A helix that docks against loops and a strand must satisfy exposed backbone groups, cover hydrophobic side chains and accommodate nearby charges, all from one fairly rigid surface. That was the problem posed by this site on 3-hydroxyacyl-[acyl-carrier-protein] dehydratase from Eubacteriales, approached here with a 71-residue minibinder. All structures and outcomes below came from computational prediction, and real binding may differ.

Target sequence, possibly one domain of the protein: MLNKEQIMEILPHRPPMLLVDEILEMDEEHAVGTLHLTGDEFFFQGHFPGNPIMPAVFRLEALAQVGGVALLSIPEFKGKTAVYTGIDKAKFRAMAKPGDTLRLEVRFVKRRGPMAVAEGVAWVGDQKAAEAEIKCMVIMD

Starting binder: SKARAEREGLNNFEGRLELAIFMARQAGMTPAVKAKAKAKMRKLLDEHIAEHPGVADQMRAIYNQQLKQVN

Modelled complex:
Amino acid sequence: MLNKEQIMEILPHRPPMLLVDEILEMDEEHAVGTLHLTGDEFFFQGHFPGNPIMPAVFRLEALAQVGGVALLSIPEFKGKTAVYTGIDKAKFRAMAKPGDTLRLEVRFVKRRGPMAVAEGVAWVGDQKAAEAEIKCMVIMD
Amino acid sequence: SKARAEREGLNNFEGRLELAIFMARQAGMTPAVKAKAKAKMRKLLDEHIAEHPGVADQMRAIYNQQLKQVN
């Protein structure tokens, strides 16, 4: 559906902080994206020597970027910036390592104006590498 | 299995510690923020050891290493 160039037309993020590789599907209520971990990503540096593991906070950031594409595709929010306002119910059952592909699923469960709440799950195969309730706000200027 | 549950417990604990430290950094790592983060990290340690006592030593090792980022 969307490649990295098309994602950059919607999100302000740029490499190396732009994590998501593609959006497979999205609408105003959900989005699904992917991220393939090569091992060259900046967040593996020092985390950990001889045992590279994607830090949990960057798994959440990837979910937020997927949700951000869907949210900022809404006409009233186009060109704006979304920021975290809260993260709840975080769980990190499995690890994400070089060679893994994360399937990043986000569903909006509540939206009130520029404020949104989404449920996110990051999958590595059939195991959850992250899940959380992500609260965000679009900065309207 | 017990081994799988313990691995998931370790992963949850480590990830939740990382999140607590990240949130403290976003709040500016003032002495008050550090104190709150340390209390949260200790609560996480106690809760996860209670749930998975068989990996308590591993959880303490993770905790002690991560605590360096808040001191």
């Amino acid at each position: 559906m969307l490649n990295k160039e098309q994602i950059m037309e919607i999100l302000p993020h740029r490499p190396p902080m732009l994590l998501v590789d593609e959006i497979l599907e999205m609408d105003e209520e959900h989005a699904v994206g992917t991220l393939h971990l090569t091992g060259d990503e900046f967040f593996f540096q020092g985390h950990f020597p001889g045992n590279p593991i994607m830090p949990a906070v960057f798994r959440l950031e990837a979910l937020a970027q997927v949700g951000g594409v869907a949210l900022l595709s809404i006409p009233e929010f186009k060109g704006k910036t979304a920021v975290y306002t809260g993260i709840d119910k975080a769980k990190f059952r499995a690890m994400a390592k070089p060679g893994d592909t994360l399937r990043l699923e986000v569903r909006f469960v509540k939206r009130r104006g520029p404020m949104a709440v989404a449920e996110g799950v990051a999958w590595v195969g059939d195991q959850k590498a992250a899940e959380a309730e992500i609260k965000c706000m679009v900065i309207m200027d | 299995s017990k081994a799988r549950a313990e691995r998931e417990g370790l992963n949850n604990f480590e990830g939740r510690l990382e999140l607590a430290i990240f949130m403290a950094r976003q709040a500016g790592m003032t002495p008050a923020v550090k104190a709150k983060a340390k209390a949260k990290m200790r609560k996480l340690l106690d809760e996860h050891i209670a749930e998975h006592p068989g990996v308590a030593d591993q959880m303490r090792a993770i905790y002690n290493q991560q605590l360096k980022q808040v001191n």

The binder initially met the target through its first helix. Its Glu8 formed a salt bridge with the target's Arg93, while its Asn11, Asn12 and Arg16 hydrogen-bonded to the backbone of target loop residues Arg93, Phe92 and Ala90, respectively. Further along, binder Glu18 bonded to target His47 and the Ala56 backbone, binder Leu19 rested on target Leu60 and Ile87, and binder Phe22 lay against target Val57. Every swap below was made in the binder.

## Trial 1: position 18

Against the target, the Glu18→Asp form was predicted to perform far worse than the starting design. Aspartate kept the hydrogen bond to the target's Ala56 backbone and added one to that of Val57, but lost His47. Binder Arg16 also gained contact with target Ala90, while binder Asn11 stopped packing on Arg93. With the charge unchanged, the likely problem was reach: aspartate is a methylene shorter.

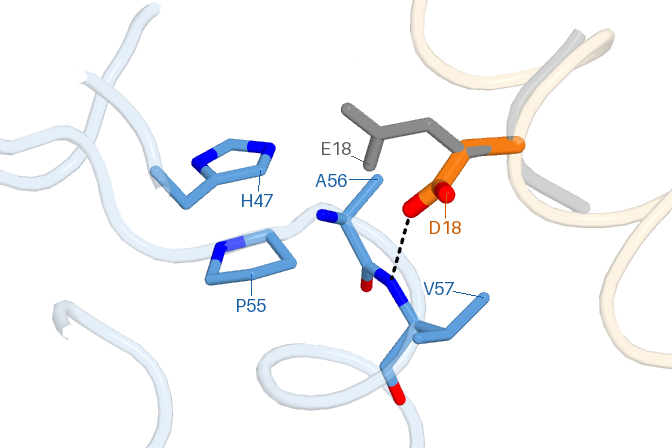
Glu18→Asp near target His47, Ala56 and Val57, with the old side chain gray, the new one orange and target residues blue. Throughout, dashed lines are the polar contacts of just the one model drawn; the discussion ignores those that don't recur across predictions.

## Trial 2: positions 4, 8, 18 and 19

With Arg4→Thr/Glu8→Asp/Glu18→Asp/Leu19→Ala in place, the binder was expected to underperform the starting design badly. No reliable docking emerged. Arg4 had only grazed target Gln127, but the other swaps shortened side chains engaging the target's Arg93, His47, Leu60 and Ile87. Asp18 had already been costly alone.

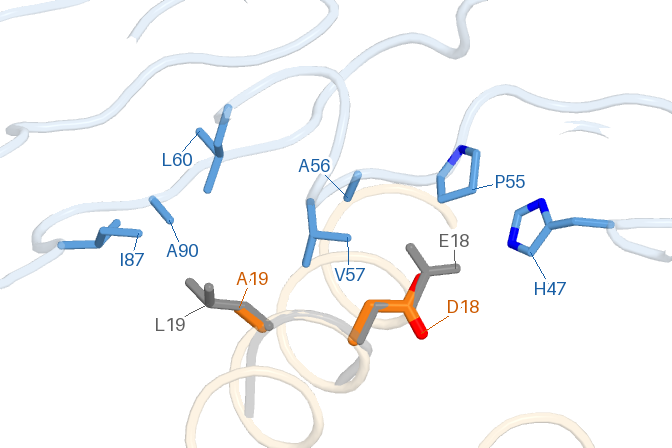
Leu19→Ala and Glu18→Asp, overlaid on the earlier pose, near target His47, Leu60 and Ile87.

## Trial 3: position 16

For Arg16→Trp, predicted binding deteriorated sharply. Tryptophan retained the hydrogen bond to the target's Ala90 backbone and the packing on Phe92, and also packed on Ala90. These contacts did not explain the decline, although a rigid indole may be harder to accommodate than a flexible chain.

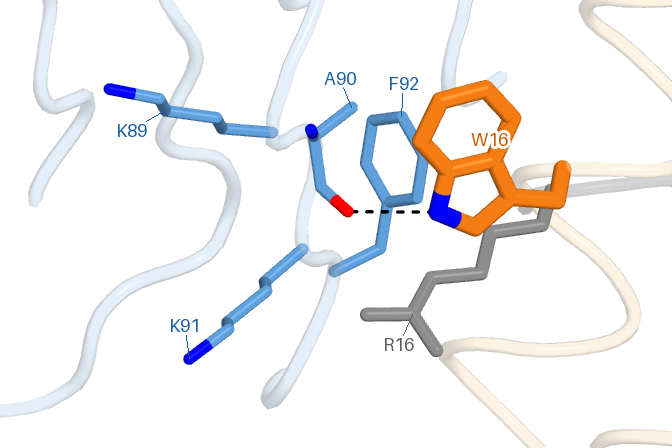
Arg16→Trp beside target Ala90, Lys91 and Phe92.

## Trial 4: position 19

Compared with the starting design, Leu19→Phe came out far worse in the prediction. Leucine had nestled against the target's Leu60 and Ile87, whereas the variant could not be placed with confidence. Both side chains are hydrophobic, which suggested that this patch discriminated by size and shape.

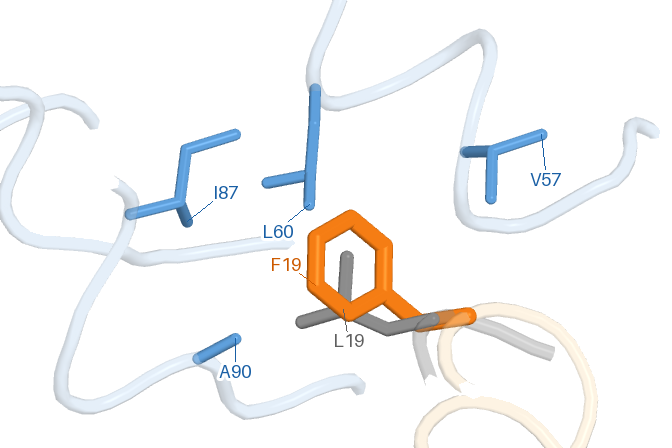
Leu19→Phe among target Val57, Leu60 and Ile87.

## Trial 5: positions 4, 12, 14 and 19

The Arg4→Asn/Asn12→Ile/Glu14→Leu/Leu19→Met change seemed to hurt modelled binding greatly. The binder's position became uncertain. Arg4 and Glu14 had been peripheral, but isoleucine removed a polar side chain beside the target's Phe92 backbone, and methionine altered the shape presented to Leu60 and Ile87. Their effects could not be separated.

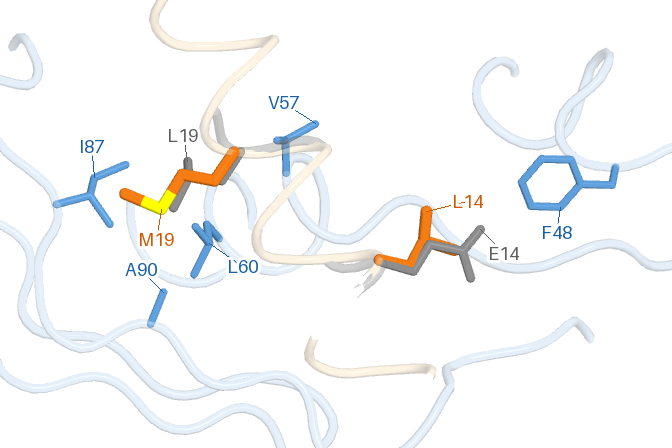
Leu19→Met and Glu14→Leu, superimposed on the earlier pose, near target Phe48, Leu60 and Ile87.

## Trial 6: position 15

The Gly15→Leu form was computed to perform far worse against the target than the starting design. Glycine had only brushed the target's Ala56 and Phe92, yet replacing it left no credible pose. Its lack of a side chain probably let the helix approach closely.

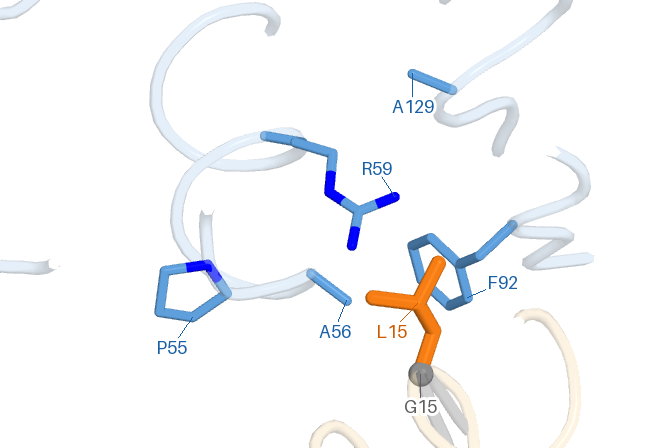
Gly15→Leu, placed on the earlier pose, near target Ala56, Arg59 and Phe92.

## Trial 7: positions 4, 14, 18 and 22

Carrying Arg4→Glu/Glu14→Met/Glu18→Gln/Phe22→Arg, the binder was predicted to fall far short of the starting design. Gln18 preserved the hydrogen bonds to target His47 and Ala56, and Arg22 still packed on Val57 while adding a salt bridge to Glu61. Positions 4 and 14 remained marginal, and binder Asn11 lost its packing on target Arg93. Losing the charge at 18 or the ring at 22 may have mattered, but the contacts offered no clear explanation.

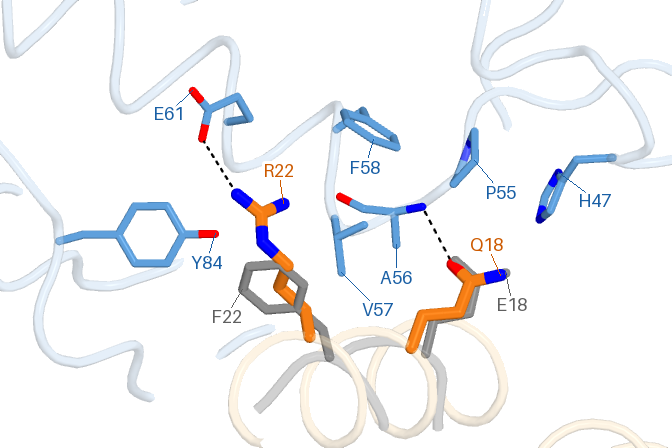
Glu18→Gln and Phe22→Arg near target His47, Val57 and Glu61.

## Trial 8: position 59

With Met59→Phe, predicted binding improved over the starting design. Neither side chain, on the binder's third helix, made steady contact with the target, although binder Arg16 gained packing on target Ala90. The benefit was presumably indirect, perhaps through the binder's own fold. This variant became the best design so far, and subsequent trials carried Phe59.

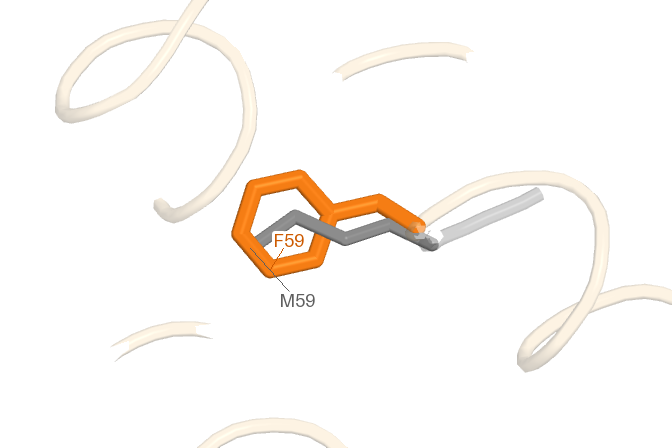
Met59→Phe, with no target residue close enough to draw.

## Trial 9: positions 8, 11, 18 and 19

Set against the best design so far, Glu8→Trp/Asn11→Trp/Glu18→His/Leu19→Val came out far worse in the model. No dependable complex was obtained. Bulky rings replaced the polar partners of target Arg93, while the residues facing His47 and Leu60 also changed, so no single swap could be blamed.

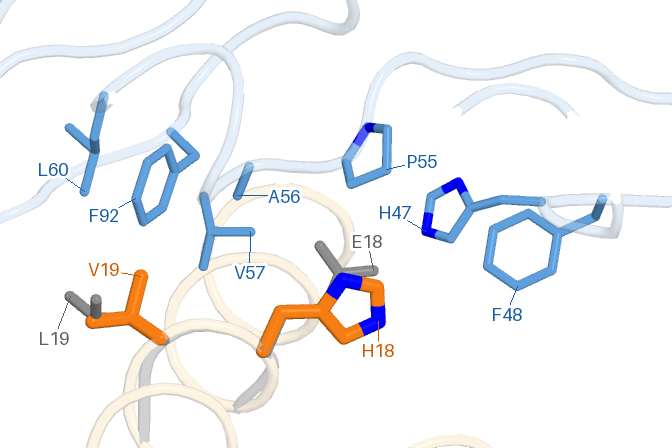
Leu19→Val and Glu18→His, overlaid on the earlier pose, near target His47, Ala56 and Leu60.

## Trial 10: positions 8, 15, 19 and 22

The Glu8→Asn/Gly15→Val/Leu19→Met/Phe22→Leu change appeared to hurt predicted binding severely. The docking was unreliable. The swaps removed the charge facing target Arg93 and reshaped the surface meeting Val57, Leu60 and Ile87. Valine at 15 may also have obstructed close approach, as inferred for leucine.

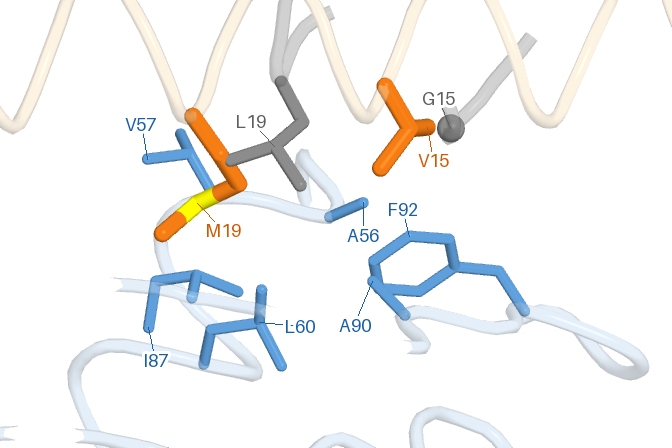
Leu19→Met and Gly15→Val near target Ala56, Leu60 and Phe92.

## Trial 11: position 12

Against the target, the Asn12→Asp form was expected to perform about on a par with the best design so far. Aspartate, similar in shape, kept the hydrogen bonding to the target's Phe92 backbone and added packing on Lys91. Meanwhile, binder Glu8 lost its salt bridge to target Arg93, possibly offsetting any gain. Asn12 was retained.

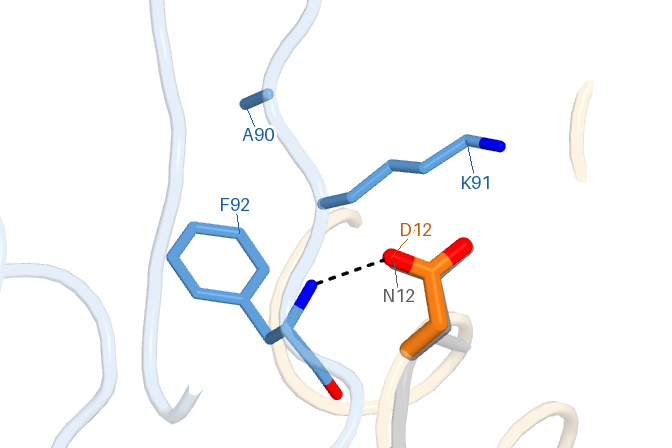
Asn12→Asp beside target Lys91 and Phe92.

## Trial 12: position 42

With Arg42→Lys in place, the binder roughly matched the best design so far in the prediction. This second-helix position kept its positive charge and had no steady target contact in either form. The swap was not kept.

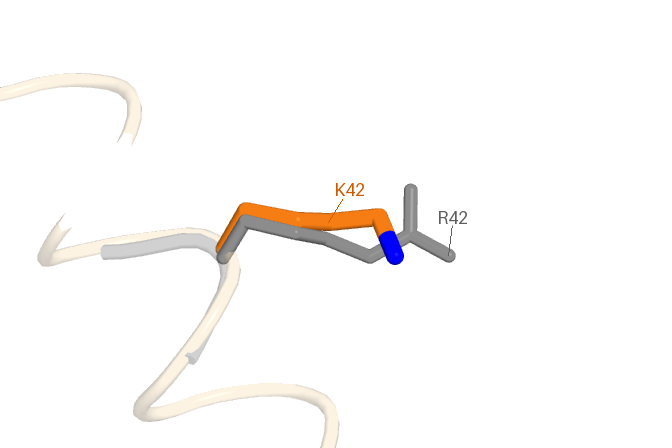
Arg42→Lys, with no target residue near enough to show.

## Trial 13: positions 8, 11, 15 and 18

For Glu8→Thr/Asn11→Gln/Gly15→Asp/Glu18→Asp, modelled binding deteriorated steeply from the best design so far. The binder had no convincing placement. Both partners of target Arg93 changed, a charge entered the apparently tight space by Ala56 and Phe92, and the shortened acid opposite His47 returned. Any of these could have contributed.

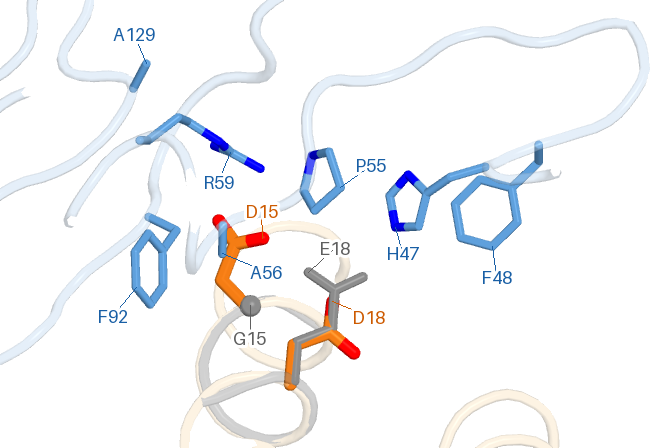
Glu18→Asp and Gly15→Asp, superimposed on the earlier pose, near target His47, Ala56 and Phe92.

## Trial 14: position 14

Measured only by prediction against the best design so far, Glu14→Met came out about equivalent. Glutamate had skimmed the target's Phe48, and methionine made no lasting contact, so there was apparently little to lose or gain. Glu14 stayed.

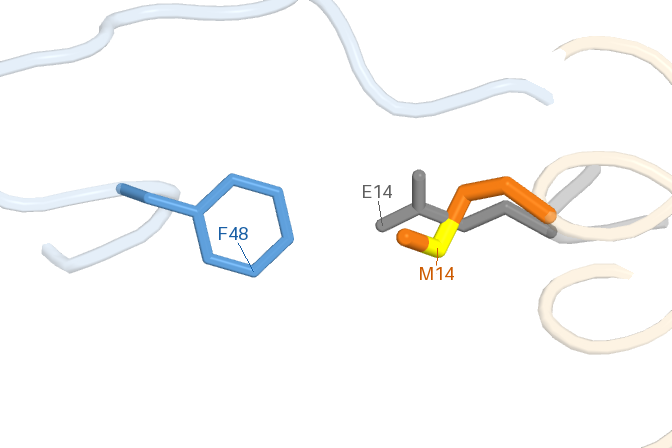
Glu14→Met near target Phe48.

## Trial 15: position 8

The Glu8→Phe change seemed to hurt computed binding considerably. Glutamate had both packed and paired with the target's Arg93, whereas phenylalanine only grazed Arg93 and Phe92. Since trial 11 had lost the salt bridge without net cost, the lost packing or the poorly accommodated ring may have mattered alongside charge.

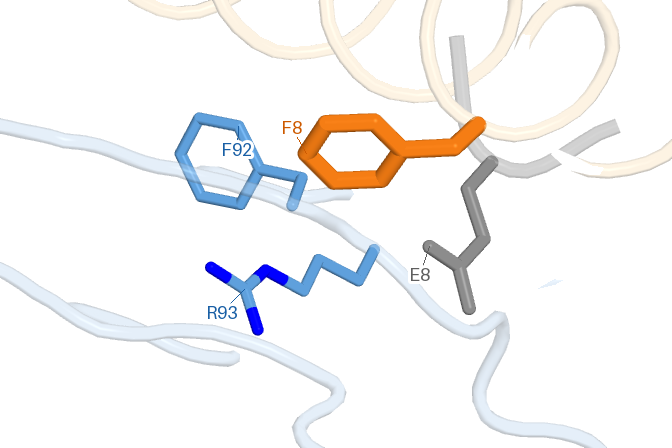
Glu8→Phe beside target Phe92 and Arg93.

## Trial 16: positions 8, 14, 18 and 22

The Glu8→Ala/Glu14→Ile/Glu18→Ser/Phe22→Lys form was predicted to perform far worse than the best design so far. Its pose could not be trusted. Alanine and serine were probably too short for the target's Arg93 and His47, and lysine brought charge to hydrophobic Val57, but none was tested alone.

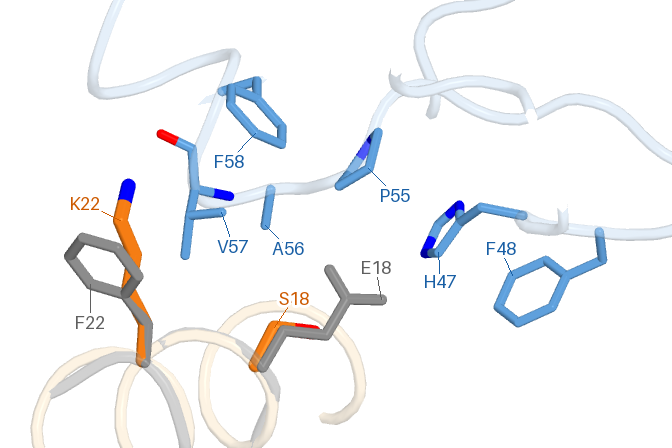
Glu18→Ser and Phe22→Lys, placed on the earlier pose, near target His47, Ala56 and Val57.

## Trial 17: positions 12, 14, 16 and 23

With Asn12→Asp/Glu14→Met/Arg16→Gln/Met23→Arg in place, the binder was predicted to outperform the best design so far. Asp12 kept the bonding to the target's Phe92 backbone and packed on Lys91, and Met14 now settled against Phe48. Gln16 gave up packing on target Ala90 but preserved the hydrogen bond to its backbone and the contact with Phe92. Arg23 hydrogen-bonded to the backbone of target strand residue Ile87, where methionine had made no steady contact. Binder Asn11 also gained packing on target Ala94.

Asp12 and Met14 had each been neutral alone, pointing to Gln16, Arg23 or a joint effect. All four swaps were kept.

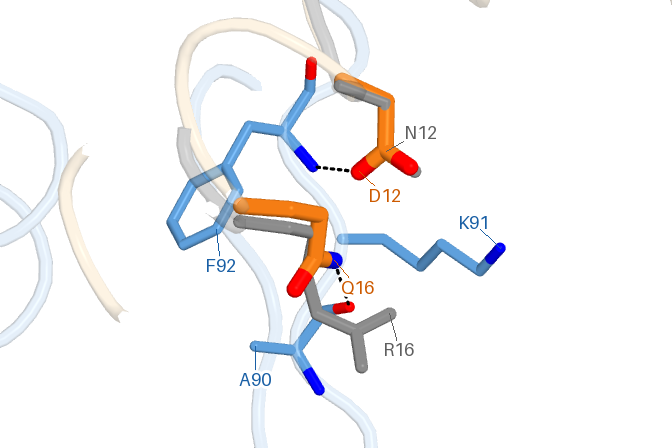
Asn12→Asp and Arg16→Gln beside target Ala90, Lys91 and Phe92.

## What the site asked of a binder

The best design overall combined Met59→Phe with the swaps of trial 17. It was predicted to bind far better than the start, with a confidently modelled interface.

Final binder: SKARAEREGLNDFMGQLELAIFRARQAGMTPAVKAKAKAKMRKLLDEHIAEHPGVADQFRAIYNQQLKQVN

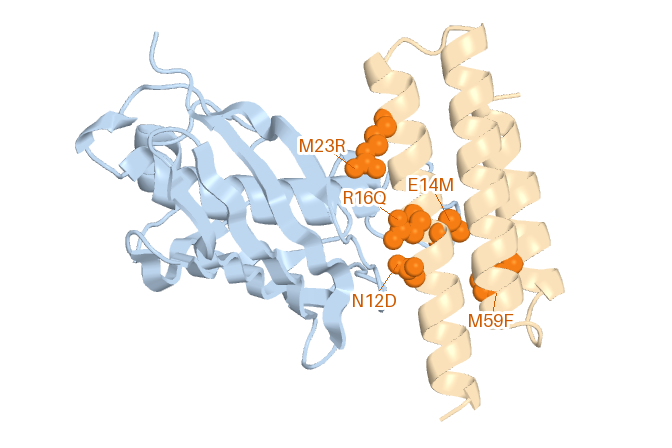
The final complex, with the target pale blue, the binder pale orange and side chains differing from the start as orange spheres.

The predictions favored a helix whose polar residues met the target's exposed backbone: binder Asn11 at Arg93, Asp or Asn12 at Phe92, Gln or Arg16 at Ala90, and Arg23 at Ile87. They favored glutamate at binder position 18, long enough to span target His47 and Ala56, and at position 8, which still packed on target Arg93 without a salt bridge in the final model.

Hydrophobic contact came from binder Leu19 on target Leu60, Phe22 on Val57 and Met14 on Phe48, although positions 22 and 23 were never varied alone. Glycine was preferred at 15, and Phe59 helped from outside the interface. The predictions argued against a side chain at 15, a shorter acid at 18, and bulky aromatic replacements at 8, 16 or 19.